A binder for this site has to grip a surface of mixed chemistry. The target is a heavy-metal-associated domain-containing protein from Cyanobacteriota, and the site spans a helix and the neighbouring strands. Small greasy side chains, which favor burial, lie among charged ones, which are costly to pull out of water unless they find a partner.

The target sequence: MPIQLYVPSIICKNCADKVAQAIVNTDPKAAVKIDLETKHVEAETQATELAVRTAIAAIGTQSTKKRLRK

The starting binder, a nanobody: QVQLVESGGGSVQAGGSLRLSCAASGYTSSIYYMGWFRQAPGKEREGVAALRTSGGSTYYADSVKGRFTVSLDNAKNTVYLQMNSLKPEDTALYYCAATSFYINDRLDPRLYDYWGQGTQVTVSA

Predicted starting complex, target first:
């Protein structure tokens, strides 16, 4: 299954691009989709969830596992 | 949802030129890359050219470098493929595609999630 994260600090396209780039730097074969309205990040990657969250944290951004709305 | 509409296909003699257009509509702000792909009879679909919608970086298959140019008109949400010095081996059904994924393999058709219906390009010897 793809890795799904919630990244509340994504408030603009530029912030989203930085998060996506961090994930792709970790796994060059990754495909990353970000929804700016929900701040959800979906990553199709061979990297572990820990590696992805570590890469996001390294750019100064917090993440959590995606939760169901409600 | 993103809708893609291609135009500009046709028949041309070898050495000729064609310009393909792809108009995008819908939720285009979520699109990271747009590109052109082609499929000749009996062959797999292959990437031809792509660009990043922000920043303007372009990517080309080796077989078309120097002959084809991909470009974007942001005001019209339209991607163009200028095809010069056409060869019979360029004959194919050409597809416009877009992806909402941030990727490195920009010419991999498996990573594109929106597709047009295709426009035929035929190059006669």
């Amino acid at each position: 299954m793809p890795i799904q994260l919630y990244v509340p600090s994504i408030i603009c396209k530029n912030c989203a691009d930085k998060v996506a780039q961090a994930i792709v730097n970790t796994d060059p074969k990754a495909a990353v989709k970000i929804d700016l309205e929900t701040k959800h990040v979906e990553a199709e990657t061979q990297a572990t969830e820990l590696a992805v969250r570590t890469a996001i944290a390294a750019i100064g951004t917090q993440s959590t596992k995606k939760r169901l709305r409600k | 949802q993103v809708q893609l509409v291609e135009s500009g296909g046709g028949s041309v003699q070898a050495g000729g030129s064609l310009r393909l257009s792809c108009a995008a509509s819908g939720y285009t702000s979520s699109i990271y890359y747009m590109g052109w792909f082609r499929q000749a009879p009996g062959k797999e679909r292959e990437g031809v050219a792509a660009l990043r919608t922000s920043g303007g970086s372009t990517y080309y298959a080796d077989s078309v470098k120097g002959r084809f140019t991909v470009s974007l008109d942001n005001a019209k949400n339209t991607v163009y493929l200028q095809m010069n010095s056409l060869k019979p081996e360029d004959t194919a059904l050409y597809y416009c595609a877009a992806t909402s994924f941030y990727i490195n393999d920009r010419l991999d058709p498996r990573l594109y999630d929106y597709w047009g219906q295709g426009t035929q390009v035929t190059v006669s010897a």

Numbering runs sequentially along each chain, not by an antibody scheme. All structures here are computed, and each change in binding is a model's prediction rather than a measurement.

Most initial contacts come from the nanobody's CDR3 loop. Its Phe101 lies across the target's strand at Ala31, Val32 and Lys33, while Tyr102 reaches the target's helix and Ile103 rests on Ala31. Nanobody residues Arg52 and Asp105 form salt bridges with the target's Asp17 and Lys29, respectively. Every swap is in the nanobody, and each mutant is made from and compared with the incumbent, the best design so far.

## Mutant 1: positions 32 and 100

With Tyr32Lys in CDR1 and Ser100Gln in CDR3, predicted binding is essentially unchanged. The old tyrosine only grazes the target around Asp17, and the serine brushes its Val32 and Lys33. Neither replacement makes a lasting contact, and the nanobody docks differently. The starting design remains the incumbent.

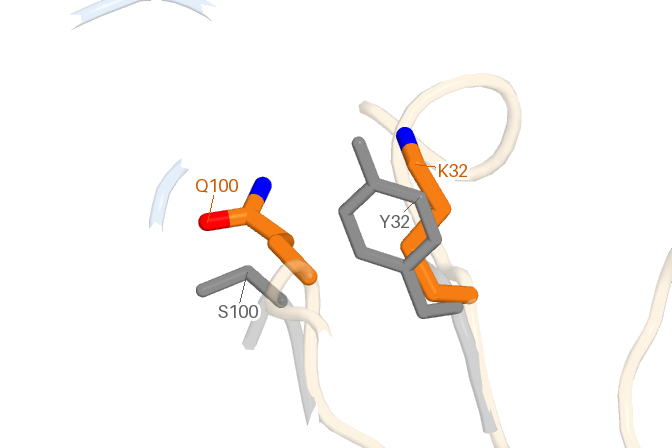
Tyr32Lys and Ser100Gln, with the old binder overlaid on the new pose; close-ups show old side chains in gray, new ones in orange and target residues in blue, though none is near enough here. These views use one predicted model apiece and draw its polar contacts as dashes; only those that persist from model to model count as bonds in the text.

## Mutant 2: positions 100 and 101

Ser100Asp with Phe101Val makes predicted binding weaker. The model cannot place this mutant reliably, so its contacts are unknown. Valine is much smaller than the ring that covers the target's Ala31 to Lys33, and lost packing is a plausible cause, though the aspartate may contribute.

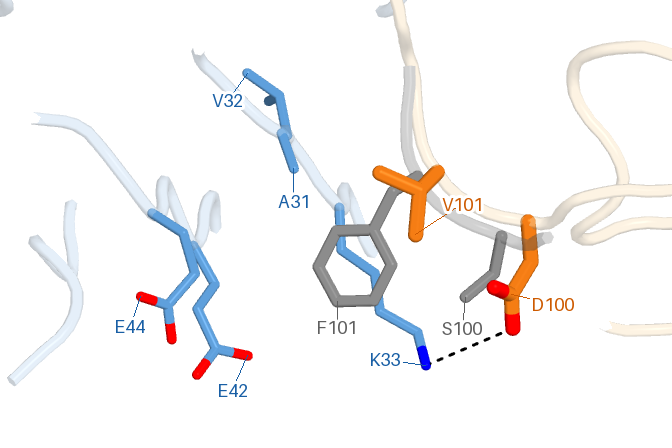
Ser100Asp and Phe101Val near target residues Ala31, Val32, Lys33, Glu42 and Glu44.

## Mutant 3: positions 32 and 103

Computed binding goes down with Tyr32Arg and Ile103Phe, and the docking becomes uncertain. The tyrosine's contacts are marginal, whereas the isoleucine sits against the target's Ala31. A broad ring may fit that spot poorly, but the two effects cannot be separated.

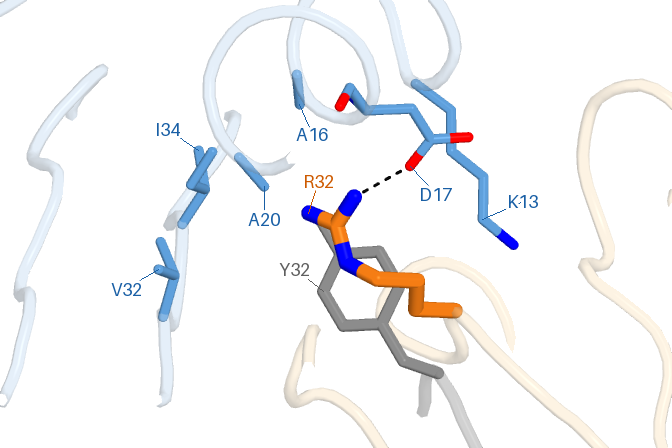
Tyr32Arg, with target residues including Lys13, Asp17 and Val32.

## Mutant 4: positions 54 and 102

The mutant carrying Ser54Tyr in CDR2 and Tyr102Arg scores below the incumbent. No dependable arrangement emerges. Ser54 merely skims the target's Asp17, but Tyr102 nestles against Ala20, Gln21, Val24 and Val32, hydrogen-bonds to Gln21 and pairs its backbone with that of Val32. Putting a charge into this largely nonpolar patch is the likelier problem.

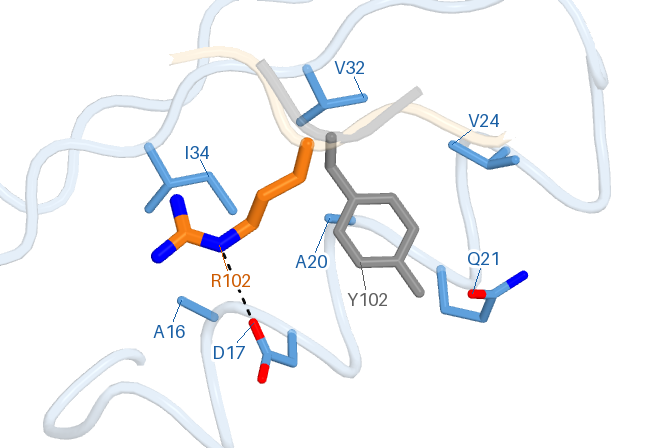
Tyr102Arg among target residues including Ala20, Gln21, Val24 and Val32.

## Mutant 5: positions 29 and 101

Ser29Pro and Phe101Met lower predicted affinity, leaving the binder's position in doubt. Methionine stays hydrophobic but lacks the flat face that phenylalanine lays on the target's strand, which may matter. Proline could also bend CDR1, where the serine has only a glancing contact with the target's Lys13.

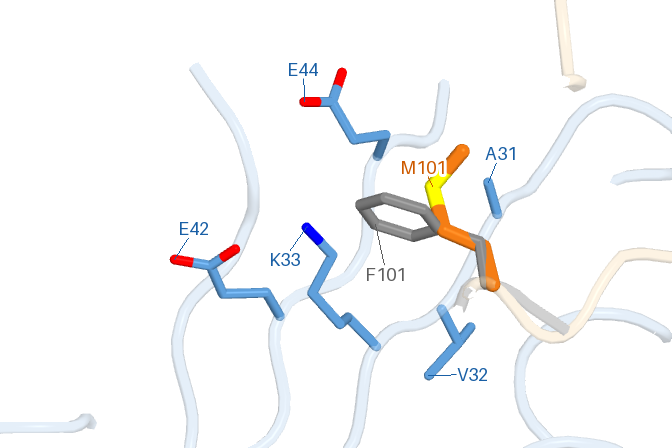
Phe101Met beside the target's Ala31, Val32, Lys33, Glu42 and Glu44.

## Mutant 6: positions 100 and 103

The modelled interface deteriorates with Ser100Thr and Ile103Lys, and no clear binding mode survives. Threonine is a modest change at a lightly engaged position. Lysine seems the bigger disturbance, since it brings a charge where isoleucine offers a nonpolar surface to the target's Ala31.

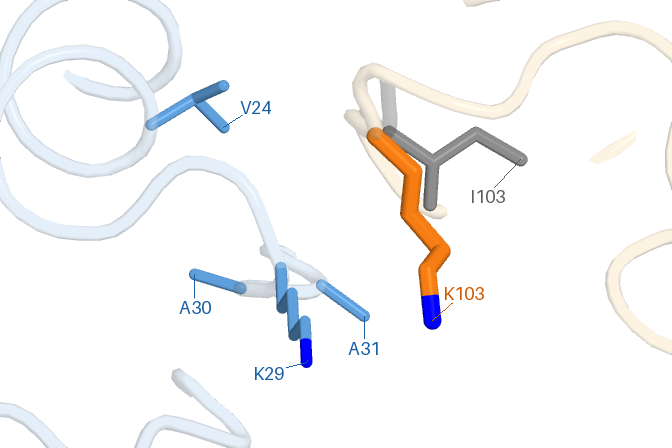
Ile103Lys near the target's Val24, Lys29, Ala30 and Ala31.

## Mutant 7: positions 100 and 101

Ser100Glu and Phe101Tyr make predicted binding stronger. Where serine scarcely reaches the target's Lys33, glutamate lies against it and forms a salt bridge. Tyrosine keeps the ring's contacts with Ala31, Val32 and Lys33, and adds packing and hydrogen bonds to the target's Glu42 and Glu44. Its hydroxyl is a natural donor for such carboxylates.

Both swaps gain contacts, so neither gets sole credit. Although the nanobody's Asn104 stops resting on the target's Pro28, this mutant becomes the incumbent, and both swaps carry forward.

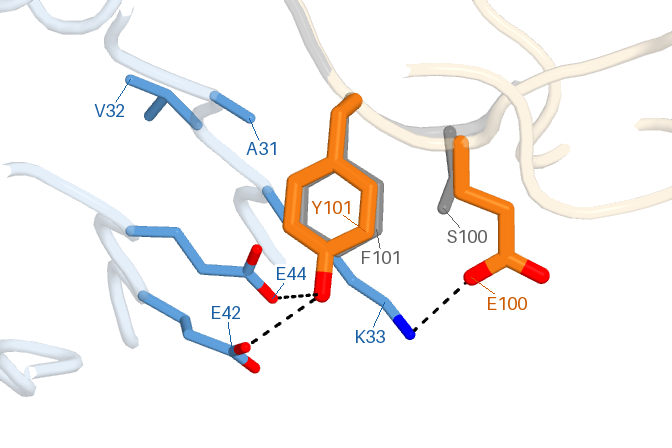
Ser100Glu and Phe101Tyr with the target's Ala31, Val32, Lys33, Glu42 and Glu44.

## Mutant 8: positions 32 and 52

Predicted affinity decreases sharply with Tyr32Ser and Arg52Ile. The model finds no trustworthy placement. Isoleucine cannot replace arginine's salt bridge to the target's Asp17, and losing that partner probably matters more than losing the tyrosine's faint contacts.

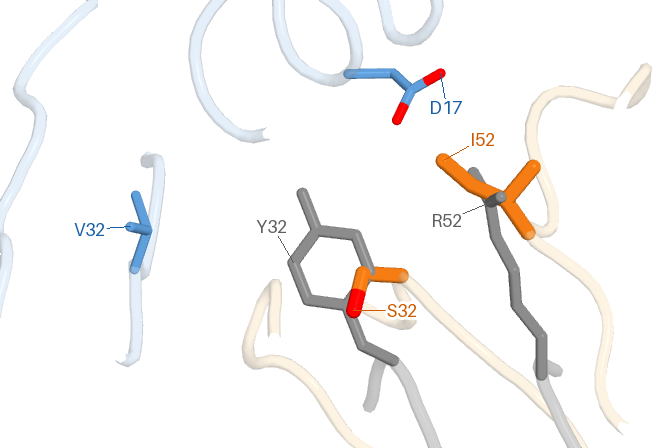
Tyr32Ser and Arg52Ile near the target's Asp17 and Val32.

## Mutant 9: positions 104 and 105

Combining Asn104Tyr with Asp105Gly gives weaker predicted binding. In the incumbent, Asn104 rests on the target's Val24, and Asp105 now only grazes Lys29. The mutant docks differently, with its glycine just reaching the target's Ala30. Tyr104 contacts Asp17, Ala20, Val24 and Val32, hydrogen-bonding to Asp17 and pairing backbones with Val32.

That is much of the patch Tyr102 occupies in the incumbent, so the new contacts probably replace old ones instead of adding to them.

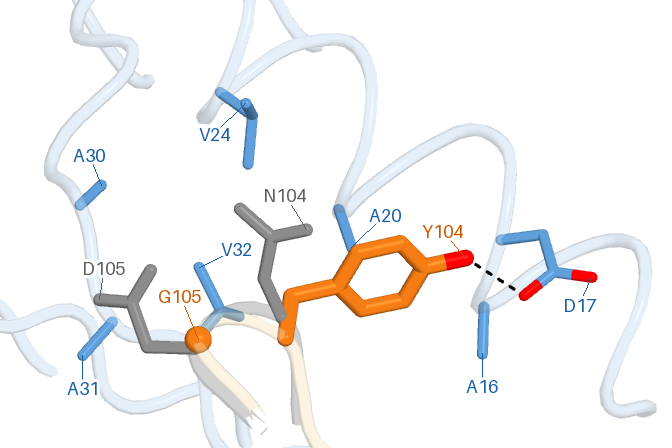
Asn104Tyr and Asp105Gly, with the old binder overlaid on the new pose, near target residues including Asp17, Ala20, Val24 and Val32.

## Mutant 10: positions 101 and 104

Tyr101Asp and Asn104Leu send computed binding far down, and the geometry of the complex is unresolved. Aspartate removes the ring from the target's strand and puts a negative charge near Glu42 and Glu44, where repulsion is likely. Any effect of leucine beside the target's Val24 cannot be disentangled from this.

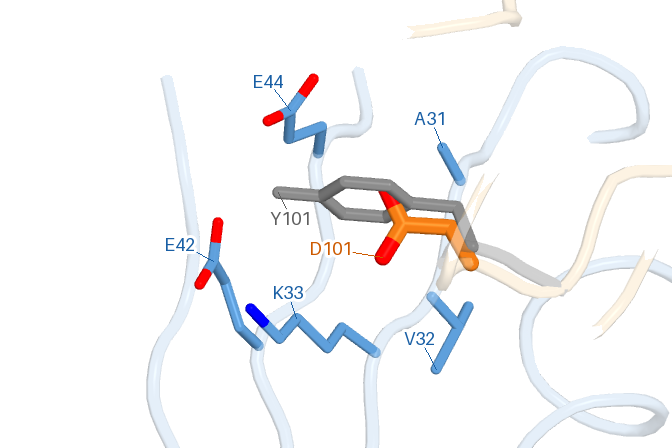
Tyr101Asp, overlaid on the incumbent's pose, near target residues including Lys33, Glu42 and Glu44.

## Mutant 11: positions 101 and 104

With Tyr101Leu and Asn104Trp, the mutant scores far below the incumbent. Again the docking is unreliable. Leucine avoids a charge conflict, but it has neither a flat ring nor a hydroxyl for the target's glutamates. Tryptophan may also be too bulky for asparagine's place by the target's Val24.

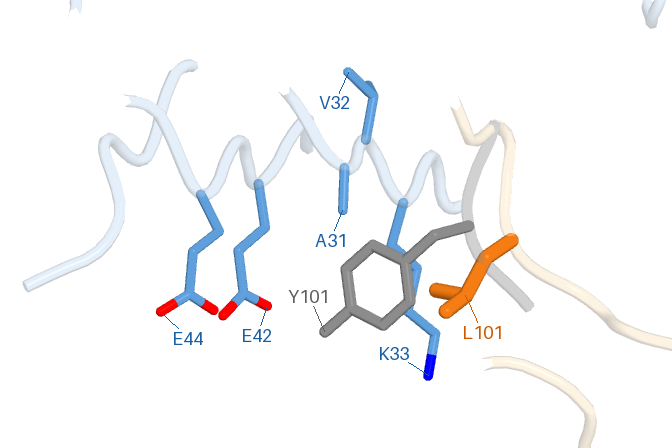
Tyr101Leu beside the target's Ala31, Val32, Lys33, Glu42 and Glu44.

## Mutant 12: positions 103 and 104

Ile103Thr plus Asn104Trp makes predicted binding much weaker, with no settled pose. Tyr101 is intact this time, which casts more suspicion on the tryptophan. However, threonine also shrinks the nonpolar surface offered to the target's Ala31, so either swap could be responsible.

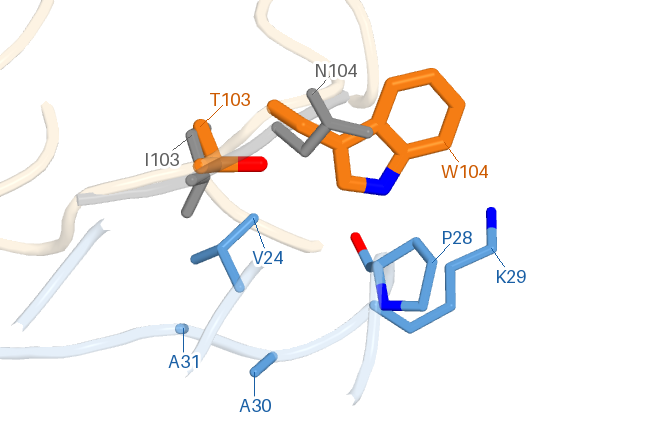
Ile103Thr and Asn104Trp, overlaid on the incumbent's pose, near target residues including Val24, Pro28 and Ala31.

## Mutant 13: positions 32 and 101

The modelled interface deteriorates badly with Tyr32Lys and Tyr101Asp. The mutant cannot be positioned with confidence. Lysine at 32 was tolerated in the first mutant, albeit in another pose, so the evidence points toward the aspartate, which trades packing and hydrogen bonds for a charge facing the target's Glu42 and Glu44.

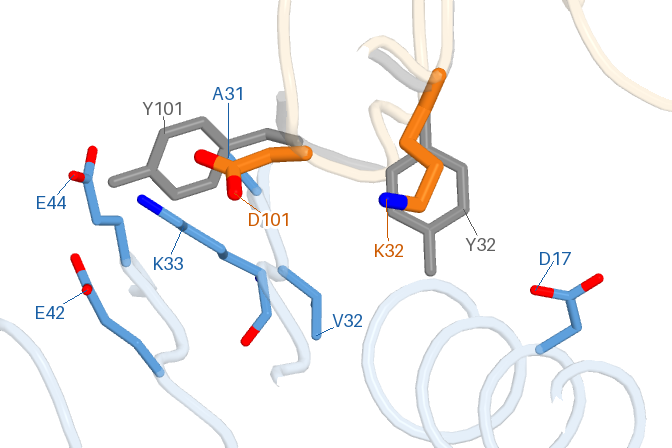
Tyr32Lys and Tyr101Asp, overlaid on the incumbent's pose, near target residues including Asp17, Glu42 and Glu44.

## Mutant 14: positions 102 and 103

Predicted affinity decreases with Tyr102Gln and Ile103Val, and the pose is uncertain. Glutamine can hydrogen-bond, but it is a poor substitute for a ring against the target's Ala20 and Val24. Valine also offers one carbon less to Ala31, so both swaps may thin the nonpolar contact.

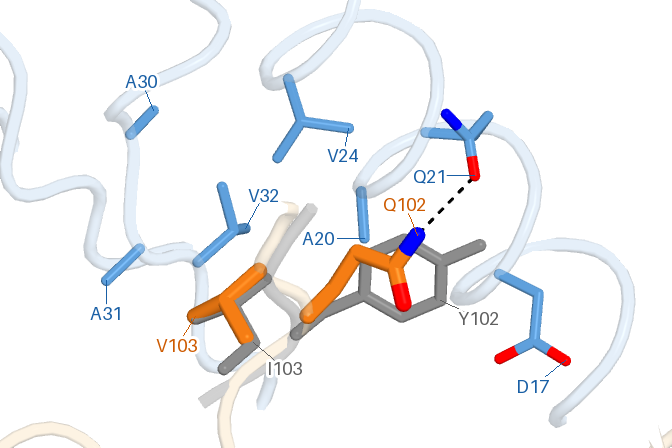
Tyr102Gln and Ile103Val near target residues including Ala20, Gln21, Val24 and Ala31.

## Mutant 15: positions 52 and 54

Arg52Lys and Ser54Trp raise computed binding. Lysine preserves arginine's salt bridge with the target's Asp17. Ser54 has no lasting contact in the incumbent, whereas tryptophan lies against the target's Lys13 and Asp17 and hydrogen-bonds to the latter. An indole suits this spot, having a face to cover lysine's carbon chain and an NH to offer a carboxylate.

The new contacts suggest tryptophan contributes, though it is never tested alone. Both swaps join the incumbent.

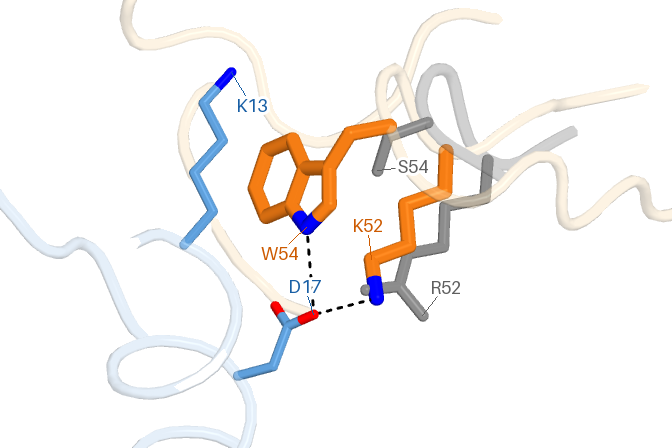
Arg52Lys and Ser54Trp with the target's Lys13 and Asp17.

## Mutant 16: positions 102 and 103

Tyr102Glu with Ile103Pro scores well below the incumbent, a large drop that leaves no credible docking. Glutamate puts a charge where the ring meets the target's Ala20 and Val24. Proline replaces the side chain on Ala31 and may distort the loop right beside its backbone pairing with the target's Val32.

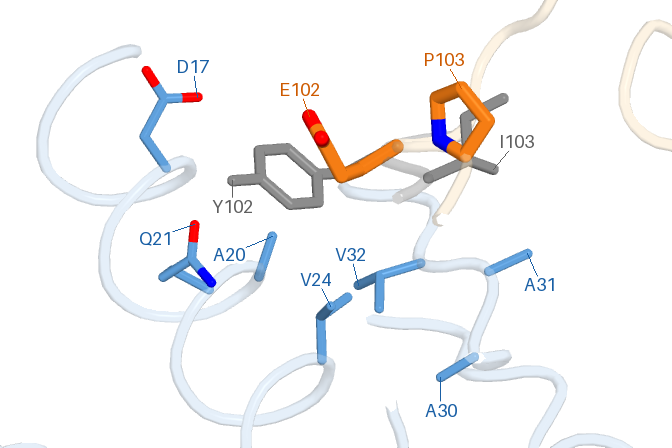
Tyr102Glu and Ile103Pro, overlaid on the incumbent's pose, near target residues including Ala20, Val24, Ala31 and Val32.

## Mutant 17: positions 33 and 104

With Tyr33Phe in CDR1 and Asn104Arg, the modelled interface improves. Neither ring at the nanobody's position 33 keeps in contact with the target. At 104, asparagine's contact with the target's Val24 gives way to arginine lying against Pro28. A long, flexible side chain may suit this edge while keeping its charge in water, but exchanging one contact for another does not clearly explain the gain. Both swaps are kept.

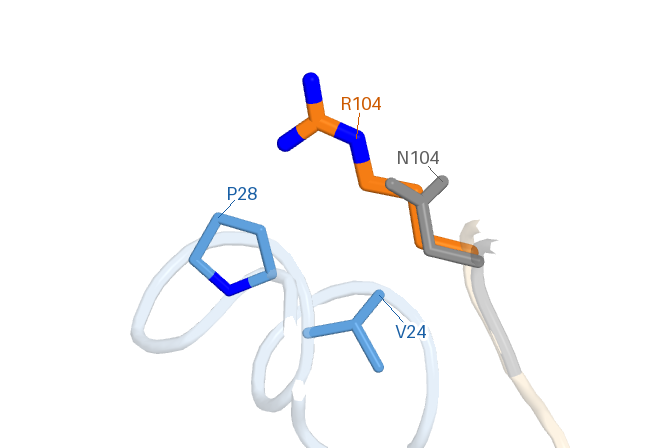
Asn104Arg near the target's Val24 and Pro28.

## The resulting design

Mutant 17 is the best overall, carrying Tyr33Phe, Arg52Lys, Ser54Trp, Ser100Glu, Phe101Tyr and Asn104Arg. Its predicted binding is far stronger than the starting design's, although confidence in the modelled interface is only moderate.

Its sequence: QVQLVESGGGSVQAGGSLRLSCAASGYTSSIYFMGWFRQAPGKEREGVAALKTWGGSTYYADSVKGRFTVSLDNAKNTVYLQMNSLKPEDTALYYCAATEYYIRDRLDPRLYDYWGQGTQVTVSA

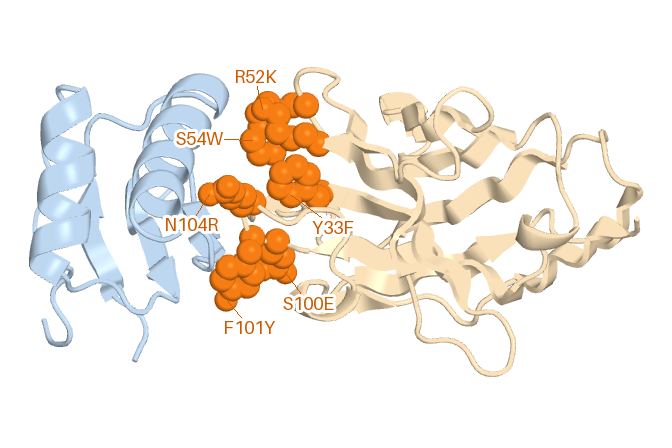
The final complex, with the target in pale blue, the binder in pale orange and side chains that differ from the start as orange spheres.

## What this target wants

The predictions favor a CDR3 core of two aromatic rings and a branched hydrophobe. The nanobody's Tyr101 covers the target's strand and hydrogen-bonds to Glu42. Tyr102 sits on the target's Ala20, Gln21 and Val24 while pairing backbones with Val32, and Ile103 covers Ala31.

Around that core, they favor partners for the target's charges: glutamate at binder position 100 for Lys33, a positive side chain at 52 for Asp17, and tryptophan at 54 against Lys13 and Asp17. The nanobody's Tyr32 also hydrogen-bonds to Asp17 in the final model. Arginine at 104 fits beside the target's Pro28, while Phe33 has no evident interface role.

The swaps to avoid are those that remove the ring at 101 or 102, replace Ile103, strip the charge from 52, or put a large hydrophobe at 104. An acid at 101, facing the target's glutamates, looks particularly unfavorable. Because every mutant carries two swaps, these preferences are inferences from predicted patterns, and actual binding remains untested.